User: The target is a Roadblock/LAMTOR2 domain-containing protein from Desulfuromonas: MAKVSDFTKKLTALPGVGGYLLSQQGGNILAHNLQDPSYYRQWMEELLQQGAKANSTLGQHQEFRGVSLAVNDERMLLLFPVRQYSLLVVQEVQVGNEQLFQDISALIQDTVDNNN
The starting antibody Fv is: VH: QVQLVQSGAEVKKPGASVKVSCKASGYTFTSSFIHWVRQAPGQGLEWMGTIFPDIGQTNYAQKFQGRVSMTRDTSTSTVYMELSSLRYEDTAVYYCARRPAYSLKDPSGPSYGGLDYWGQGTLVTVSS VL: QSVLTQPASVSGSPGQSITISCTGTSSDVRYLNYLSWYQQHPGKAPKLMIYEVSKRPSGVSSRFSGSKSGNTASLTISGLQAEDEADYYCFSYLSNANQVFGGGTKLTVL

Predicted complex (target, then binder):
């Protein structure tokens, strides 16, 4: 509870994060700030599975960090695995944070390292 | 009809706390942020923070960290802002205001539709 | 942190157009893309006039328009009317934890 709240406060403080959804894989929604948090949940987990499969097919050792999808000129969807959780971020492209994917990846790694 | 109705004016002494309520109606309470904004007499608008009522997530302006607490009751569609350790400079009108959350179903909708509906304001006076 | 600077006052005559500026720092011009404008008459709550730089909510007169160039956003009011006399604030989203109003501009209609 407190660790999820701390992560989501840091996440939503990053420039370019418009919306987010954090859910347990195959389970409950833990946190979000969306009108319709259930809309993409099954789709999100399927895309993360397919991204991980594509990454392993590349033949080199490479850590899978997530998927970026262009939705339109204004928004991207960023998808991340977080241990047993899945994270969706709606990136507001016009804010112009070119490092957002890397910033979120670093935040996830920092949270995982400090959460035992 | 979207409506935000705030609690009445309060007079407090320095060092006390005040808790202002904001009751929402006419929309899905859990689908929007509520912002708190204050305005000291003769002064401009000052952003204090937000709450997302569905899960109670808050974000506070740095100036108010440690003194402000925002909570909600989804059963009454009401948010609360509590400001502690009151000082004379906390005398102000306190507003709640709504900002709709992003919809995944409508990606053409606004990302930040602004503070589209405001409460009537609550005067908090801090005096000896 | 970006500070939004507005002129303290502007004035115009009925029927004229006026422009109110809102200037951020040059390093943060990207955050002006989510800038909104509010009108406030004395004793009343603010009213949203423009969001996302240039979009008008339903019910706001087309006399109000917004634009951005470089690190400056502008609110333009054409065909000034007496009821346009009010205070005007810009508001910018920098991040969920850092949102800021400009200092406000008093518009006088002469």
Where do they meet?

Advisor: Residues are numbered sequentially along each chain, with H: and L: marking the antibody's and no prefix on the target's. CDR-H2 sits against A31, H32 and N33, and CDR-H3 runs along L34 to Y40 and over to R75. The light chain meets T12, A13 and the loop from E92 to V95. All structures and changes in binding here are predictions, not measurements.

User: The first trial is H:G113->R, at a CDR-H3 glycine with no steady target contact. What happens?

Advisor: It comes out behind in the prediction. The arginine makes no steady contact either, while H:Y102 and H:S111 lose R75, so the effect is probably indirect. The start remains the running best.

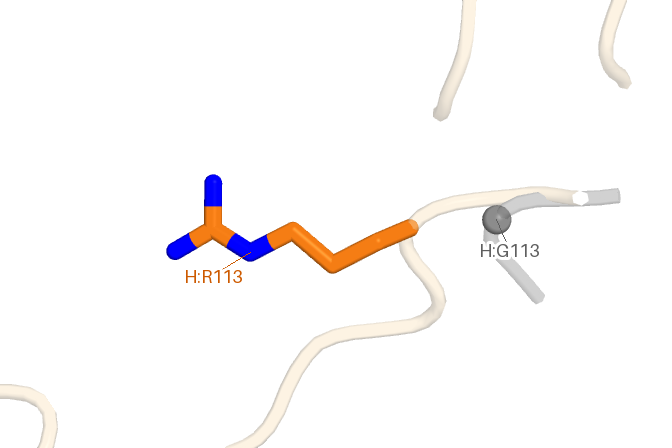
H:G113->R, with no target residue near enough to draw; close-ups show old side chains gray, new ones orange and target residues blue. Throughout, dashed lines are the polar contacts of just the one model drawn; a bond that most other predictions lack is treated as absent in the text.

User: And L:N96->Q? This CDR-L3 asparagine rests on T12 and hydrogen-bonds to its backbone.

Advisor: The mutation is predicted to be advantageous and joins the running best. Glutamine keeps the backbone pairing with T12, and its extra length probably enables new hydrogen bonds to the V17 and G18 backbone.

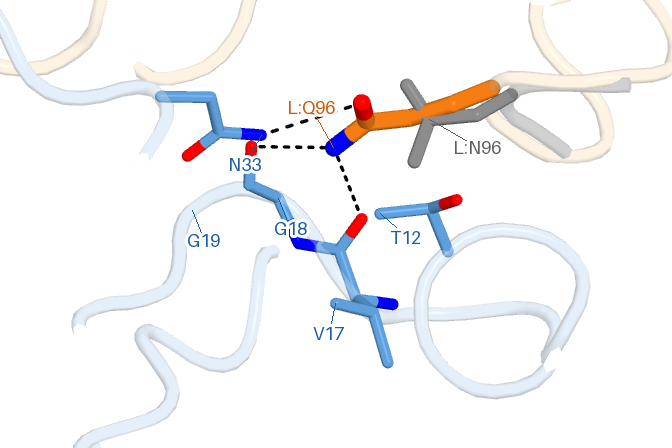
L:N96->Q with T12, V17, G18 and N33.

User: What about H:N59->D + L:K55->D? The old residues only graze T12 and E74, respectively.

Advisor: The pair is computed to be strongly unfavorable and is dropped. Neither aspartate holds a contact, and L:Q96 loses its pairing with T12. Added negative charge, particularly near E74, may be responsible.

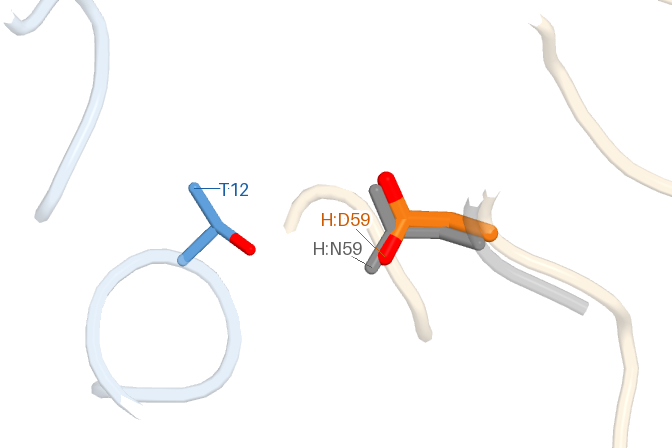
H:N59->D beside T12.

User: How does L:R30->L + L:L94->F fare? The arginine brushes V95 and N97, the leucine P15 and G16.

Advisor: It is predicted to be tolerated, without gain, and is not kept. L:L30 settles against Q94 and L:F94 hardly reaches P15, so these look like peripheral contacts.

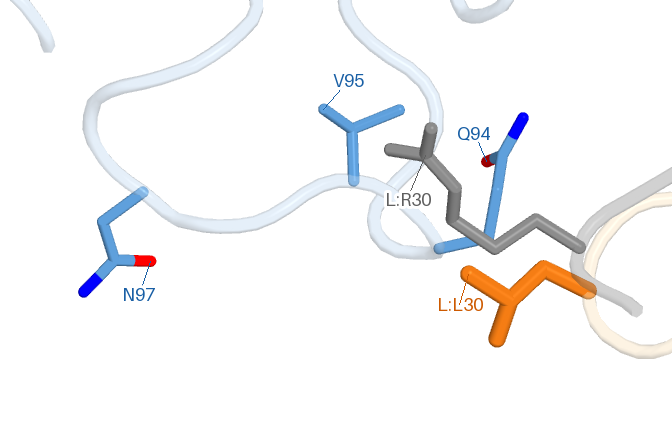
L:R30->L with Q94, V95 and N97.

User: Next is H:I55->E + H:L104->W. The isoleucine lies on A31 and H32, the leucine against L34, Y40 and L88.

Advisor: This is predicted to be severely damaging and is discarded. No reliable binding pose emerges. A charge at a nonpolar contact or an oversized ring could each be the cause.

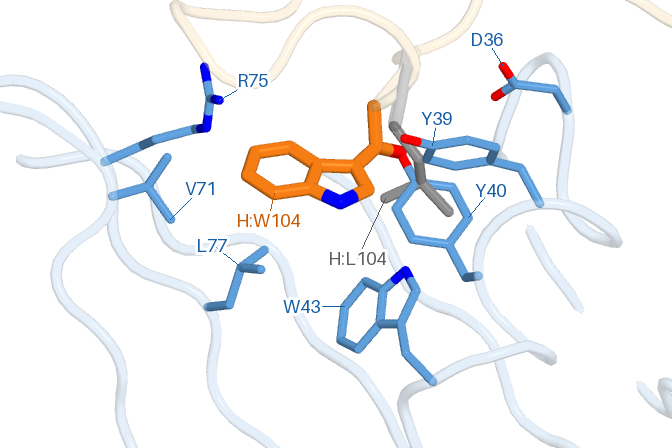
H:L104->W with D36, Y39, Y40 and W43.

User: And H:L104->P + L:Q96->L, changing that same leucine and the glutamine bonded to V17 and G18?

Advisor: The prediction is about level, so the running best stands. Proline contacts D36, Y39 and Y40, while L:L96 keeps the T12 pairing but loses the V17 and G18 bonds. Either those bonds are dispensable here or the mutations offset each other.

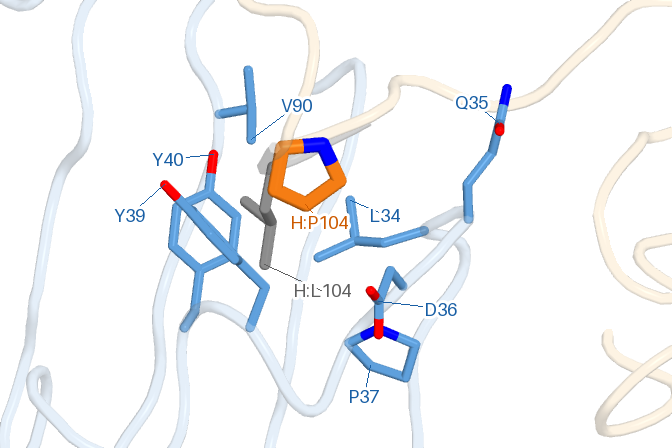
H:L104->P with D36, Y39 and Y40.

User: What of H:P107->I + H:G113->R? The proline touches V71 and its backbone bonds to R75, while the glycine has no steady partner.

Advisor: This design is predicted to bind more tightly, and both mutations are carried forward. Isoleucine covers a hydrophobic patch of V71, L77 and V90. It is the likelier contributor, since H:R113 still has no steady contact and came out behind alone.

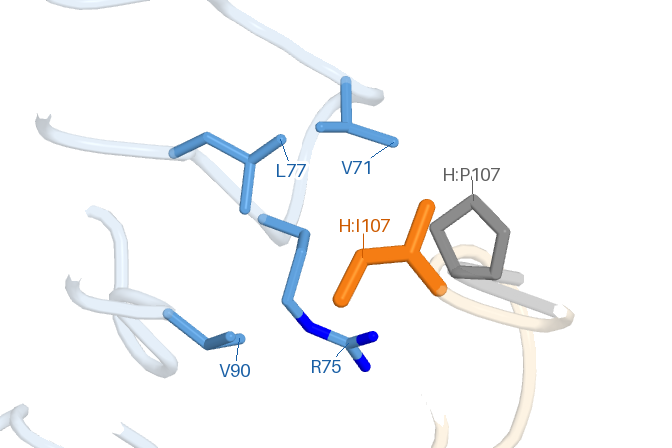
H:P107->I with V71, R75, L77 and V90.

User: L:S95 rests on A13 and bonds to its backbone. What does L:S95->R do?

Advisor: It is computed to be roughly neutral and is not adopted. Arginine loses A13, but H:S108 and H:S111 gain hydrogen bonds to N72 and E92, perhaps compensating.

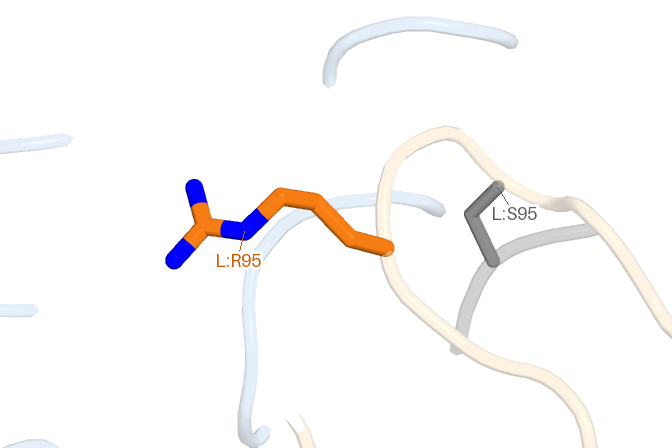
L:S95->R, with the old binder overlaid on the new pose and no target residue near enough to draw.

User: How about H:F52->Y + H:I107->P? The phenylalanine sits on H32 and N33, the isoleucine on the V71 patch.

Advisor: The pair comes out far behind in the prediction and is dropped. Tyrosine adds a bond to the L34 backbone, but H:D54 and H:I55 lose their packing on H32, and proline has no steady contact. Both regions may contribute.

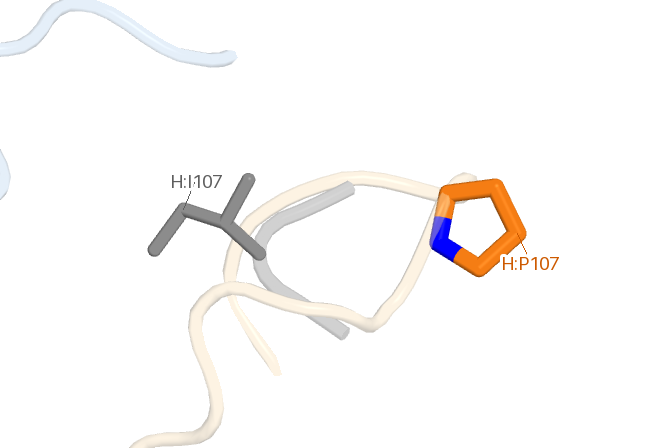
H:I107->P, with the old binder overlaid on the new pose and no target residue near enough to draw.

User: Then H:G109->N + L:N33->Y? The glycine's backbone bonds to R75, and the asparagine just skims V93.

Advisor: Together they are computed to be favorable and enter the running best. The tyrosine lies against V93 and Q94. H:N109 has no steady contact, but H:P110 and L:Y34 now engage R75. Broader packing plausibly helps, though neither mutation is tested alone.

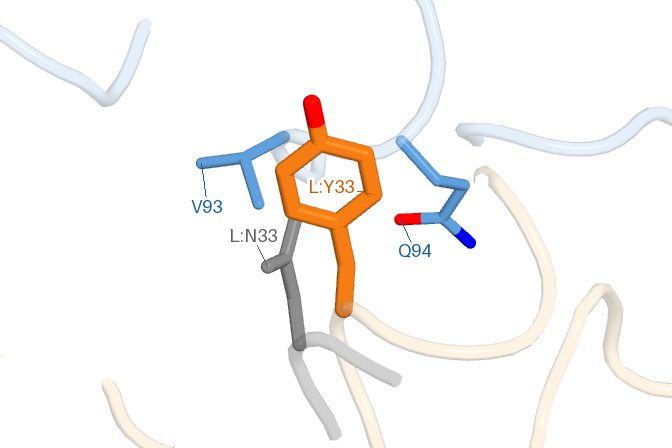
L:N33->Y with V93 and Q94.

User: What about H:F52->D + H:S103->N? The ring covers H32 and N33, while the serine touches Q35 and bonds to D36.

Advisor: They are predicted to be highly damaging, leave no trustworthy pose and are not kept. Trading a packed ring for a small acid may be costly, as may disturbing the D36 bond.

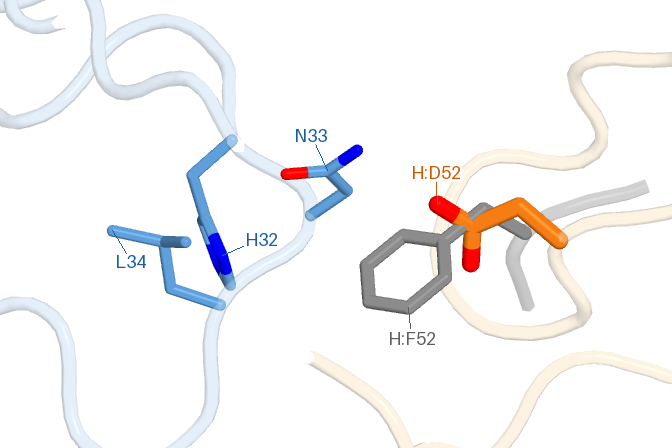
H:F52->D with H32, N33 and L34.

User: And H:S103->N + H:L104->G, at that serine and the leucine now against L34, Y39 and Y40?

Advisor: This variant is predicted to bind more weakly and is set aside. Asparagine only brushes Q35 and D36, and glycine offers just a backbone bond to Y40. Lost side-chain packing, which proline partly preserved, is a plausible cause.

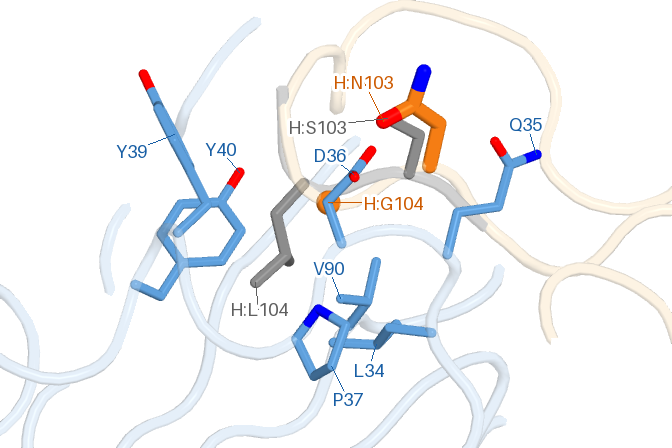
H:S103->N + H:L104->G with L34, Q35, D36, Y39 and Y40.

User: How does H:S108->R + H:P110->N do? Their backbones bond to N72 and R75, respectively, and the proline also leans on R75.

Advisor: Predicted binding is essentially unchanged, and the running best stays. Arginine gains contact with V71 as the packing on R75 goes. Both backbone bonds survive, which may explain the tolerance.

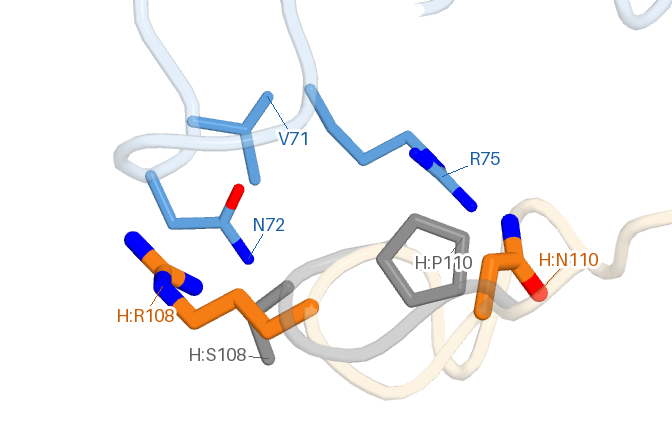
H:S108->R + H:P110->N with V71, N72 and R75.

User: What about H:I107->P alone, replacing the residue on V71, L77 and V90?

Advisor: It comes out behind in the prediction, so isoleucine stays. Proline holds no steady contact. This isolates the position and suggests that covering the hydrophobic patch matters.

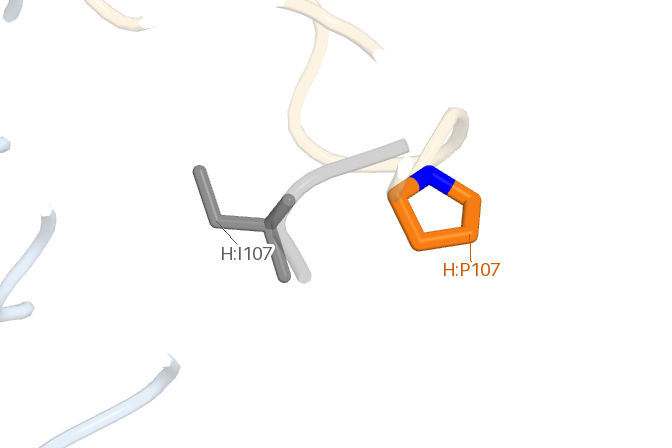
H:I107->P alone, with the old binder overlaid on the new pose and no target residue near enough to draw.

User: And H:F52->M + L:Y34->W? The phenylalanine contacts H32 and N33, while the tyrosine spans E92 to Q94 and bonds to R75 and the V93 backbone.

Advisor: The combination is computed to be unfavorable and is dropped. Methionine loses H32, and tryptophan keeps E92 and Q94 but loses R75 and V93. Either the missing ring or the missing hydroxyl could account for it.

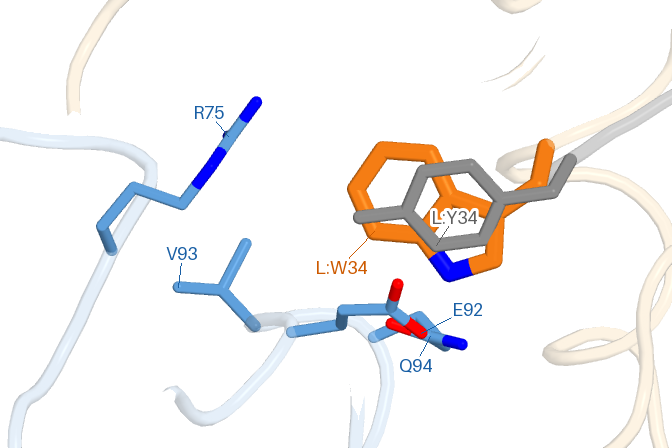
L:Y34->W with R75, E92, V93 and Q94.

User: Which design is best overall?

Advisor: The one carrying H:P107->I + H:G109->N + H:G113->R + L:N33->Y + L:N96->Q, which comes out far ahead of the start in the prediction: VH: QVQLVQSGAEVKKPGASVKVSCKASGYTFTSSFIHWVRQAPGQGLEWMGTIFPDIGQTNYAQKFQGRVSMTRDTSTSTVYMELSSLRYEDTAVYYCARRPAYSLKDISNPSYRGLDYWGQGTLVTVSS VL: QSVLTQPASVSGSPGQSITISCTGTSSDVRYLYYLSWYQQHPGKAPKLMIYEVSKRPSGVSSRFSGSKSGNTASLTISGLQAEDEADYYCFSYLSQANQVFGGGTKLTVL

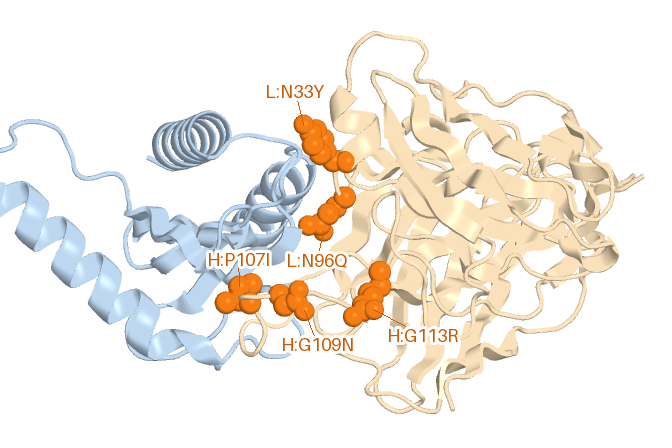
The final complex, target pale blue and binder pale orange, with side chains that differ from the start as orange spheres.

User: What does this target want from a binder?

Advisor: The predictions most clearly favor a branched hydrophobic residue at H:107, covering V71, L77 and V90, and glutamine over asparagine at L:96, reaching the V17 and G18 backbone.

Evidence from paired mutations is less certain. It favors tyrosines at L:33 and L:34 along E92 to Q94, phenylalanine at H:52 and isoleucine at H:55 against H32, serine at H:103 bonding to D36, and a medium-sized nonpolar residue at H:104 against Y39 and Y40. L:30, L:94, L:95, H:108 and H:110 appear more forgiving.

Proline at H:107 is the clearest thing to avoid. The predictions also caution against acids at H:52, H:55, H:59 or L:55, and against tryptophan or glycine at H:104.